Antibody mutations against a Chromobacterium carrier domain-containing protein

The target is a carrier domain-containing protein from Chromobacterium, possibly a single domain of it: MTNEKTISTTPPQAGGAPQAKAANPRQWLHGRLRQLLAEDGELNPTENLMYYGLDSLRLMTLAAELNARGIPVRTEELSRSPTLADWEALLDARQADA

The starting antibody Fv, with heavy (HC) and light (LC) chains each numbered sequentially: VH: QVQLQQPGTDLVKPGASVKLSCKASGYTSKKMIIHWVKQRPGQGLEWIGNIRLGTGKTNQNEKFKNKATLTVDKSSSTAYMHLSSLTSEDSAVYYCAIPGFPPEYWGQGTTLTVSS VL: DIVMTQSQKFMSTSVGDRVSVTCKASQNVNGFLAWYQQKPGQSPKALIYSASYRASGVPDRFTGSGSGTDFTLTISDVQSEDLTEYFCEQALSSPYTFGGGTKLEIK

Predicted complex (target, then binder):
């Protein structure tokens, strides 16, 4: 597992074994968002995360981390509707496809 | 549902200072970020910086580091921008805005005129 | 700083036309490109975000395209209310920067 400070923004290289799927991607996402936004409480699942300080660089970091954990997403998919509820639906769909 | 209230105009003399306000109302959060943007007549928009309402933590364009100081009154959800050593180059409309994809909430802007 | 260039300050068009406004970034902005409309005396209004997504309530005649450093706002079937000013913005990283604007005028 890469150190969070050095997590690559590049998806895993072709020809290697894919990363194992995250055991609990929703739980990981909740925890990671609280870290990035310095938020201790529950996040409102339908509210725009940009209001809480999410920015483009943090969004790119999340996309890279999700890919490294075996959940393929693109940054534009996250930026289209940056809410916890919509991201959870996206994560669910990408796990179902795998 | 968020509204950003800014005074409409302010007239000041060269060399003076002014403190512009942006009051957030409706649904607000101490985590919310307020951006400040400058627009001179016939010019494009310039990002000045932003500030988090609950902490006062700022991120600021280096171009404005000696001109603008961003603060908040945490209890009233009001962001302030102090402009110092005013010159005619500071005559502009100053907007506050909430970040987003896209930024959906803009104040109506304060027109600052610096005139001798 | 990332410089955003709109090479045409003015463009002439007619109601019903198709017009394209261009914007060039000095470096890759990873698709974090927004387009704004601004009418005289009003605050900017977001039209497009992430290069190609329309903001809520924006008519289908506004489309955004491009990637990397080259971006285009296309207005099909231009309406009289569209004869105003348009700005691009990179939203990748601070300092966030804007193009100088393109004003659409009646031909």
């Amino acid at each position: 597992m890469t150190n969070e400070k050095t997590i690559s923004t590049t998806p895993p290289q072709a020809g290697g074994a894919p990363q194992a799927k995250a055991a609990n991607p929703r739980q990981w996402l909740h925890g990671r968002l609280r870290q990035l936004l310095a938020e201790d409480g529950e996040l409102n699942p339908t509210e725009n995360l940009m209001y809480y300080g999410l920015d483009s660089l943090r969004l790119m970091t999340l996309a890279a981390e999700l890919n490294a954990r075996g959940i393929p997403v693109r940054t534009e998919e996250l930026s289209r509707s940056p809410t916890l509820a919509d991201w959870e639906a996206l994560l669910d769909a990408r796990q179902a496809d795998a | 549902q968020v509204q950003l209230q800014q005074p409409g105009t302010d007239l000041v003399k060269p060399g003076a200072s002014v403190k512009l306000s942006c009051k957030a109302s409706g649904y607000t959060s101490k985590k919310m970020i307020i951006h400040w943007v400058k627009q001179r007549p016939g010019q494009g928009l310039e990002w000045i910086g932003n500030i988090r309402l609950g902490t006062g933590k700022t991120n600021q364009n280096e171009k404005f580091k000696n001109k603008a100081t961003l603060t908040v009154d945490k209890s009233s959800s009001t962001a302030y921008m102090h402009l110092s050593s005013l010159t005619s180059e500071d005559s502009a409309v100053y907007y506050c805005a909430i970040p987003g994809f896209p930024p959906e909430y803009w104040g109506q802007g304060t027109t600052l005129t610096v005139s001798s | 700083d990332i410089v955003m260039t709109q090479s045409q300050k003015f463009m002439s068009t007619s109601v019903g036309d198709r017009v394209s406004v261009t914007c060039k970034a000095s470096q890759n902005v990873n698709g974090f490109l927004a387009w704004y409309q601004q009418k005289p005396g009003q605050s900017p209004k977001a039209l497009i975000y992430s290069a190609s997504y329309r903001a809520s309530g924006v008519p289908d005649r506004f489309t955004g395209s491009g990637s990397g450093t080259d971006f285009t706002l296309t207005i099909s079937d231009v309406q009289s209310e569209d004869l105003t000013e348009y700005f691009c913005e990179q939203a990748l990283s601070s300092p966030y920067t804007f193009g100088g604007g393109t004003k659409l005028e009646i031909k």

All structures here are computed, and every effect on binding is a prediction drawn from them, not a measurement.

1. Q: Each candidate is built on and compared with the template, the best design so far. In the starting design, HC Pro99 in CDR-H3 only grazes target Met50 and Tyr51. What does HC P99L do? A: The candidate ranks better and becomes the template. Leucine grazes the same residues, so contacts do not explain the gain; removing proline may relax the loop's backbone.

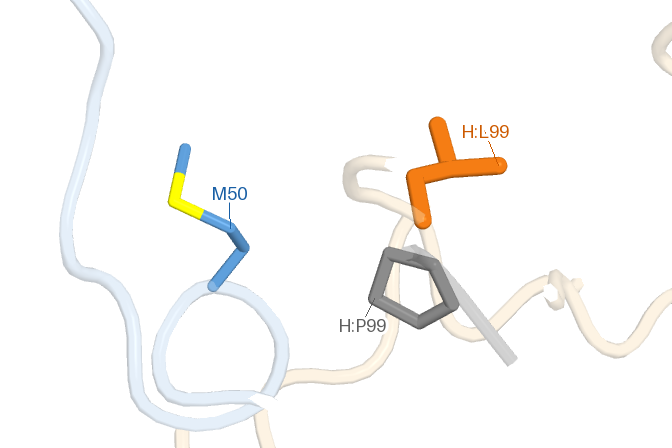
HC P99L beside target Met50, with the old side chain gray, the new one orange and the target blue. These views use one predicted model apiece and draw its polar contacts as dashes; only those that persist from model to model count as bonds in the text.

2. Q: In CDR-L3, LC Leu92 rests against target Leu57, while LC Pro95 has no lasting contact. How does LC L92I/P95T fare? A: It scores below the template. Ile92 merely brushes target Asp55, Ser56 and Leu57, and Thr95 makes no lasting contact. The LC Ser94 backbone gains a hydrogen bond to target Asp55, but LC Tyr49 and Ser50 lose theirs to target Arg80 and Ser79. Either mutation could be responsible.

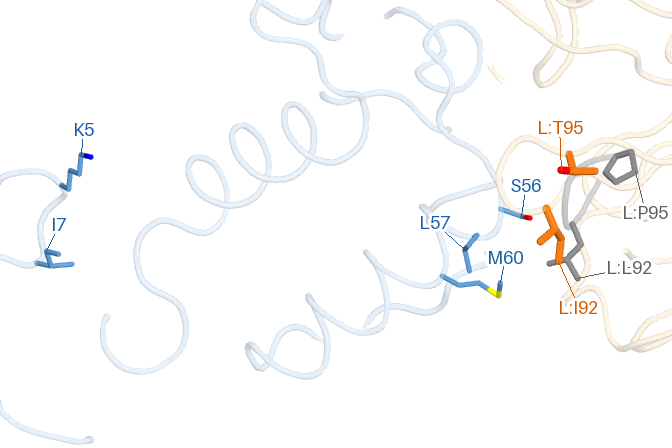
LC L92I/P95T with target Ser56, Leu57 and Met60.

3. Q: LC Ala91 in CDR-L3 hydrogen-bonds through its backbone to target Ser56. What follows from LC A91Q? A: The calculation disfavors it. Glutamine keeps the backbone bond, and the contacts offer no explanation for the decline.

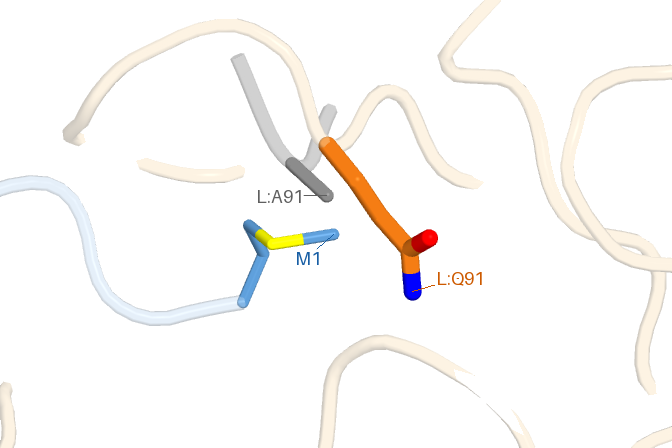
LC A91Q with target Met1.

4. Q: LC Ser50 in CDR-L2 hydrogen-bonds to target Ser79. What is the effect of LC S50G? A: Predicted affinity decreases. Glycine has no stable contact with the target, suggesting that this position needs a side chain to engage the helix carrying Ser79.

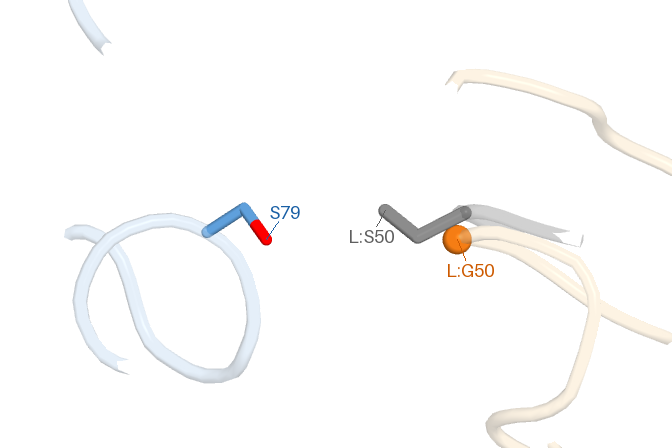
LC S50G with target Ser79.

5. Q: LC Ser93 in CDR-L3 lies against target Leu57. How does LC S93E compare? A: It ranks about level, and the template stays. Glutamate only skims Leu57, and HC Tyr27 loses its packing with target Glu47. Neither contact appears decisive.

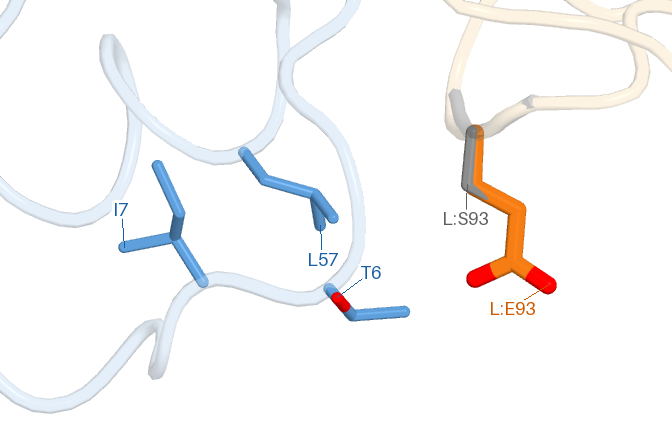
LC S93E with target Thr6, Ile7 and Leu57.

6. Q: HC Arg52 in CDR-H2 forms a salt bridge with target Glu39 and hydrogen-bonds to the backbone of target Leu37 and Tyr52. What happens with HC R52Y? A: The candidate ranks worse. Tyrosine trades those interactions for contact with target Gly53. HC Lys31 picks up a salt bridge to Glu39 and HC Thr28 a hydrogen bond to target Glu47, but these apparently cannot replace arginine, which supplies both positive charge and donors for backbone carbonyls.

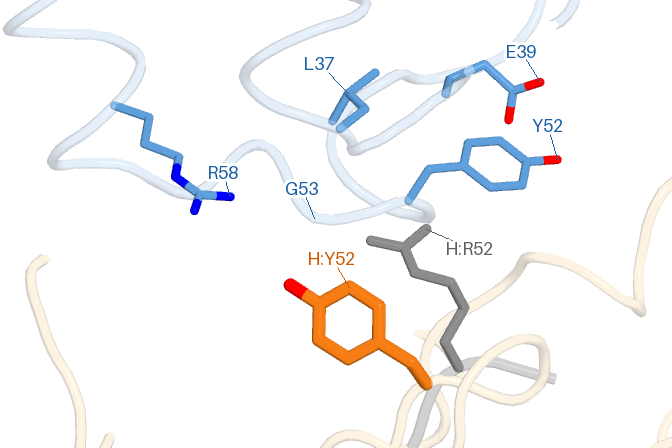
HC R52Y with target Leu37, Glu39, Tyr52 and Gly53.

7. Q: In CDR-H1, HC Ser29 brushes target Tyr52. HC Ile33 presses against that tyrosine and shares a backbone-to-backbone hydrogen bond with target Tyr51. Where does HC S29F/I33G land? A: Far below the template, in a shifted pose. Phe29 finds no stable contact, and the Gly33 backbone bonds to target Glu47 instead. HC Tyr27, Lys31 and Met32 lose packing, although LC Phe32 gains target Leu59. Added bulk at 29 or a missing side chain at 33 could each unseat the loop.

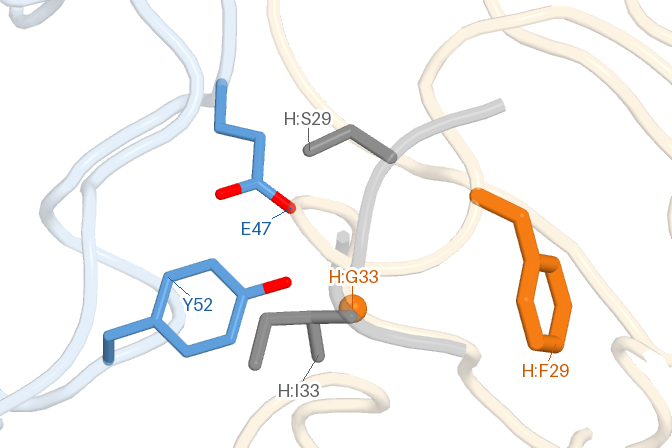
HC S29F/I33G with target Glu47 and Tyr52, the old binder laid onto the new pose.

8. Q: LC Phe32 in CDR-L1 sits against target Ser56, Met60 and Thr75. What does LC F32N do? A: Predicted affinity decreases sharply. Asparagine touches and hydrogen-bonds to Ser56 alone, and the pose moves. Hydrogen bonds from LC Tyr49, LC Ser50 and HC Phe101 vanish. A small polar group probably cannot replace a ring that spans neighboring target helices.

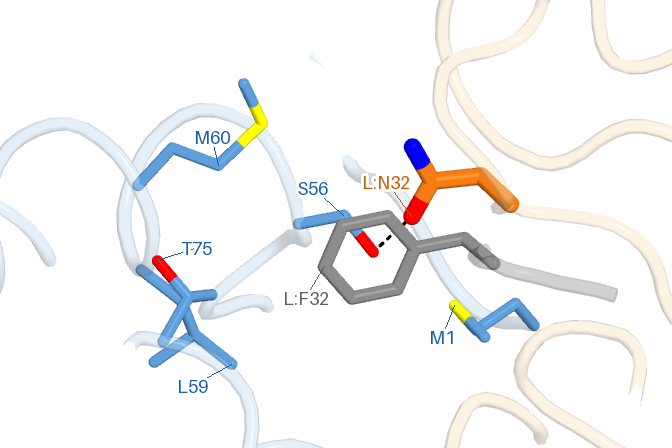
LC F32N with target Ser56, Leu59, Met60 and Thr75.

9. Q: LC Leu92 contacts target Leu57. How does LC L92R fare? A: It ranks far worse. The binder shifts, with Arg92 lying against target Met60 and bonding through its backbone to target Ser56, while LC Asn30 loses Met60. A long, charged side chain seems ill suited to this hydrophobic patch.

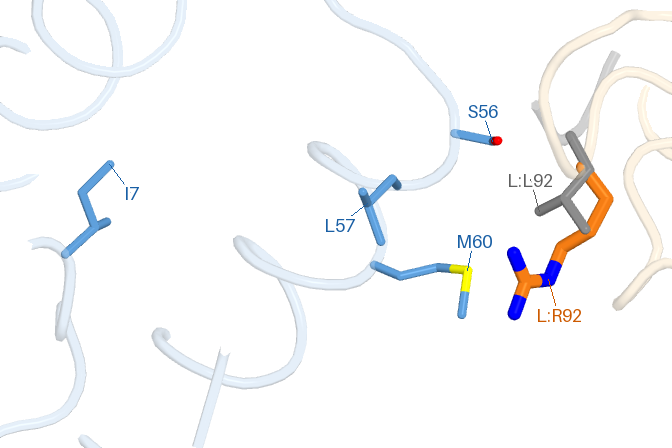
LC L92R with target Ser56, Leu57 and Met60.

10. Q: LC Ser50 still hydrogen-bonds to target Ser79. What comes of LC S50Y? A: The calculation favors it, and it becomes the template. Tyrosine gives up the bond but lies across target Thr75, Glu76 and Ser79. Covering this helix face is probably worth more than serine's hydrogen bond, while glycine offered neither.

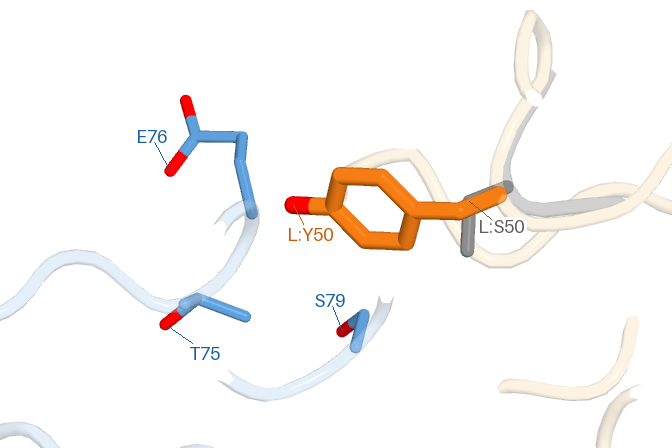
LC S50Y with target Thr75, Glu76 and Ser79.

11. Q: HC Ile33 touches target Tyr52 and Gly53, and its backbone bonds to target Tyr51. How does HC I33V compare? A: Predicted affinity is essentially unchanged, so isoleucine stays. Valine loses Gly53 but keeps the bond and the Tyr52 contact, suggesting that a smaller branched hydrophobe suffices.

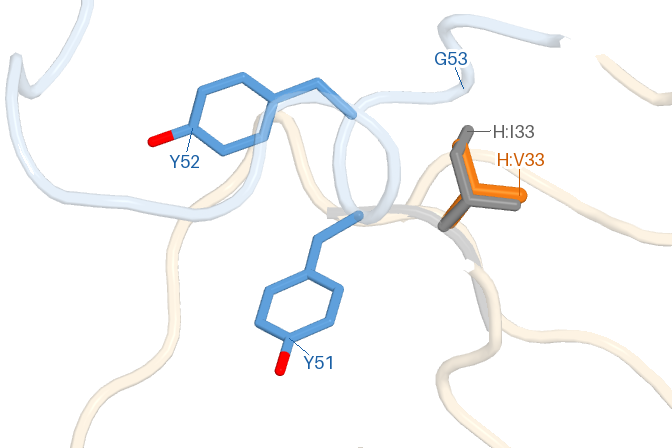
HC I33V with target Tyr51, Tyr52 and Gly53.

12. Q: HC Lys31 in CDR-H1 lies along target Glu39, Leu43 and Tyr52, and LC Phe32 meets target Ser56, Met60 and Thr75. What is the result of HC K31R with LC F32P? A: The pair is strongly disfavored by the calculation. Arginine keeps lysine's contacts and adds hydrogen bonds to the backbone of target Asp40, Gly41 and Glu42. Proline retains only Ser56, and LC Asn30 and Tyr49 lose packing with target Met60 and Arg80. Given F32N, losing the ring is the likelier cause, though neither mutation is tested alone.

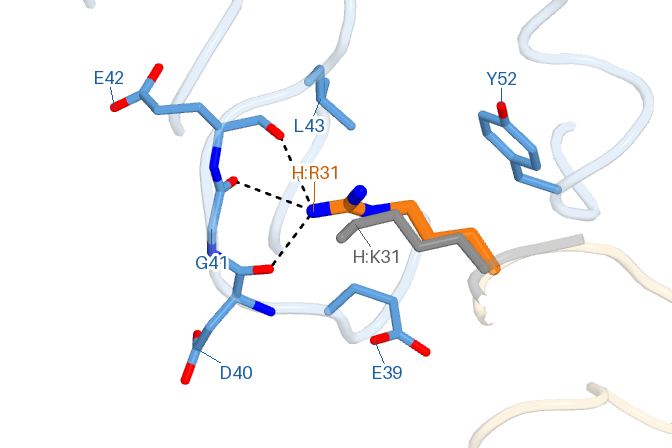
HC K31R with target Glu39, Asp40, Gly41, Glu42, Leu43 and Tyr52.

13. Q: With HC Lys31 against target Glu39, Leu43 and Tyr52, what does HC K31V do? A: It scores below the template. Valine keeps Glu39 and Tyr52 but misses Leu43, and HC Arg52 loses its salt bridge to Glu39. This acidic loop may prefer a longer, positively charged neighbor.

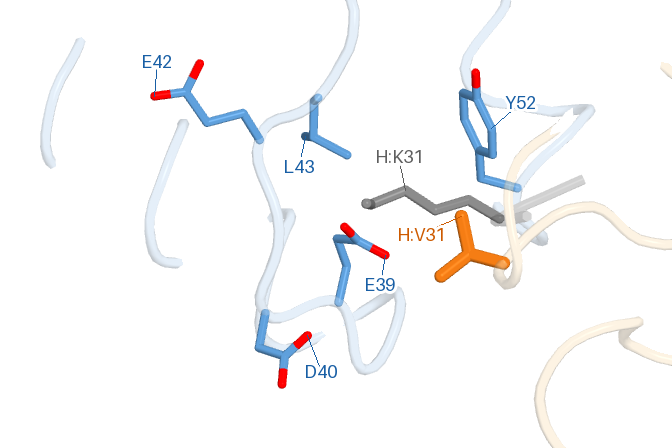
HC K31V with target Glu39, Leu43 and Tyr52.

14. Q: HC Tyr105 in CDR-H3 rests on target Tyr51, and LC Tyr50 covers target Thr75, Glu76 and Ser79. How does HC Y105H with LC Y50N fare? A: Predicted affinity decreases. Histidine has no lasting contact, and asparagine hydrogen-bonds to the side chain and backbone of Ser79 in place of the ring's broad contact. HC Tyr27, HC Arg52 and LC Tyr53 also lose hydrogen bonds. Reduced aromatic packing is a plausible cause, but the blame cannot be divided.

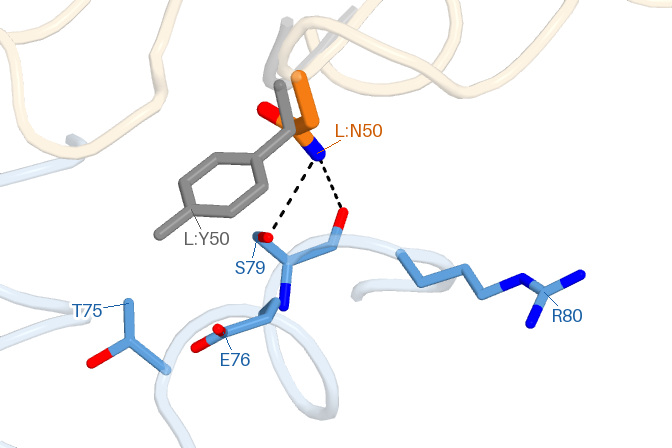
LC Y50N with target Thr75, Glu76, Ser79 and Arg80.

15. Q: HC Ile33 contacts target Tyr52 and Gly53 and bonds to the backbone of target Tyr51. What follows from HC I33T? A: The candidate ranks worse. Threonine keeps the backbone bond but loses the packing. Elsewhere, HC Phe101 rearranges its contacts and HC Lys31 gains a salt bridge to target Glu39. Since similarly shaped valine is tolerated, the polar hydroxyl is the likely problem beside Tyr52.

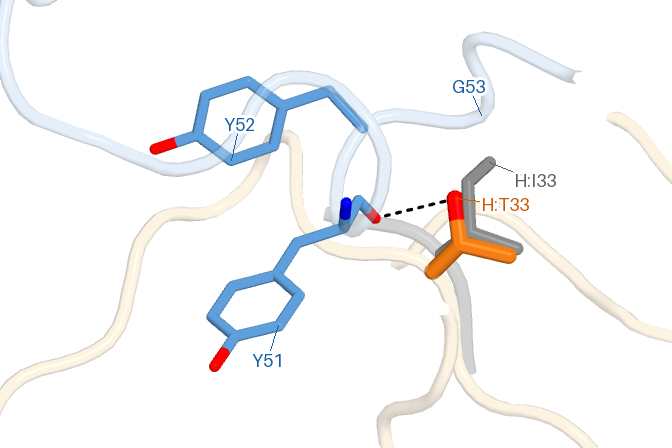
HC I33T with target Tyr51, Tyr52 and Gly53.

16. Q: LC Tyr53 in CDR-L2 lies against target Glu76, Ser79 and Arg80 and hydrogen-bonds to the Glu76 backbone. The LC Ala91 backbone bonds to target Ser56. What does LC Y53F/A91Q do? A: It scores above the template and replaces it. Phe53 keeps the packing without the hydrogen bond, and Gln91 keeps its backbone bond. The contacts do not explain the gain. A91Q alone was disfavored on an earlier template, but Y53F is never tested alone, so neither can take the credit.

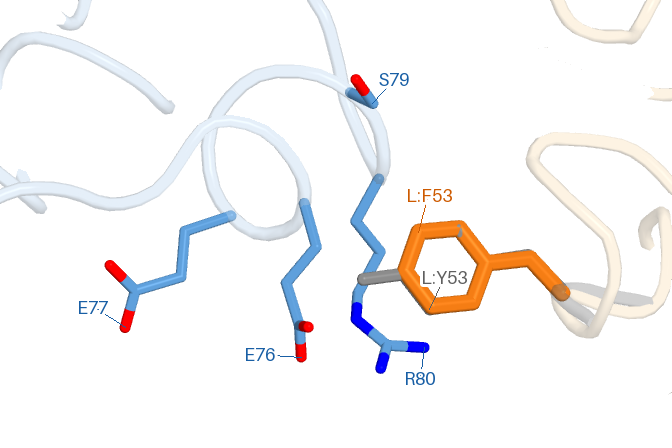
LC Y53F with target Glu76, Glu77, Ser79 and Arg80.

17. Q: HC Leu99 lightly touches target Met50 and Tyr51. How does HC L99F compare? A: The two rank about equally, and leucine stays. Phenylalanine only grazes Met50, so its extra bulk seems to find little use.

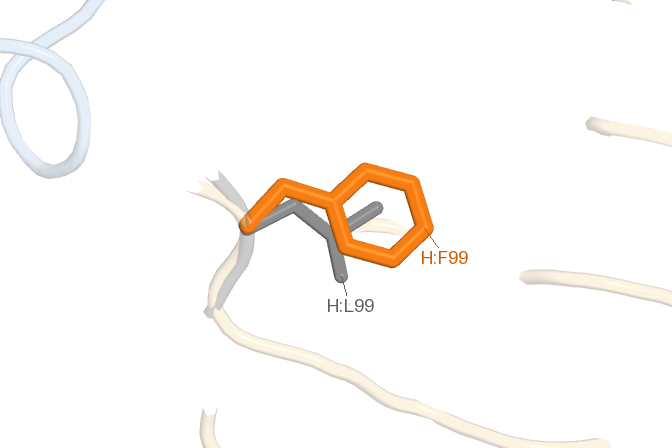
HC L99F, with no target residue close enough to be drawn.

The best design overall is candidate 16, carrying HC P99L and LC S50Y/Y53F/A91Q. It ranks far better than the start, and its interface is predicted with confidence.

Its sequence: VH: QVQLQQPGTDLVKPGASVKLSCKASGYTSKKMIIHWVKQRPGQGLEWIGNIRLGTGKTNQNEKFKNKATLTVDKSSSTAYMHLSSLTSEDSAVYYCAILGFPPEYWGQGTTLTVSS VL: DIVMTQSQKFMSTSVGDRVSVTCKASQNVNGFLAWYQQKPGQSPKALIYYASFRASGVPDRFTGSGSGTDFTLTISDVQSEDLTEYFCEQQLSSPYTFGGGTKLEIK

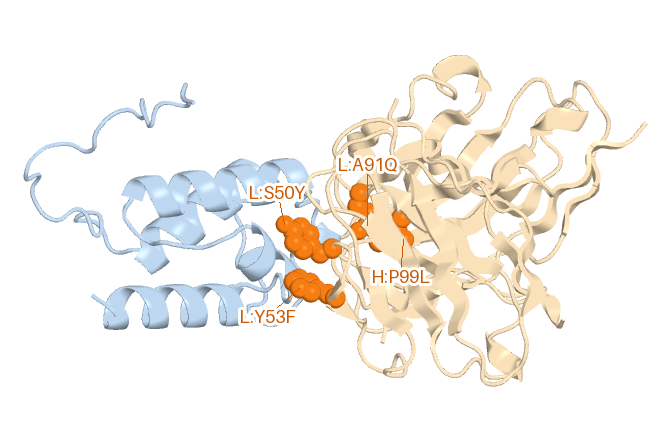
The final complex, with the target pale blue, the binder pale orange and side chains that differ from the start as orange spheres.

On the light chain, the predictions favor aromatic rings against the target's helices: Phe32 over target Ser56, Met60 and Thr75, and Tyr50 with Phe53 along target Thr75, Glu76, Ser79 and Arg80. Hydrophobic LC Leu92 suits target Leu57. LC Tyr49 also holds target Arg80, though it is never varied.

On the heavy chain, they favor positive side chains at 31 and 52 near target Glu39, isoleucine or valine at 33 against target Tyr52, and leucine or phenylalanine over proline at 99. HC Tyr105 rests on target Tyr51, and HC Phe101, also never varied, meets target Met50, Ser79 and Pro82.

The predictions argue against small residues at LC 32 and 50, arginine at LC 92, threonine at HC 33, and giving up the charged side chains at HC 31 or 52. Above all, they discourage trading broad nonpolar contact for new hydrogen bonds.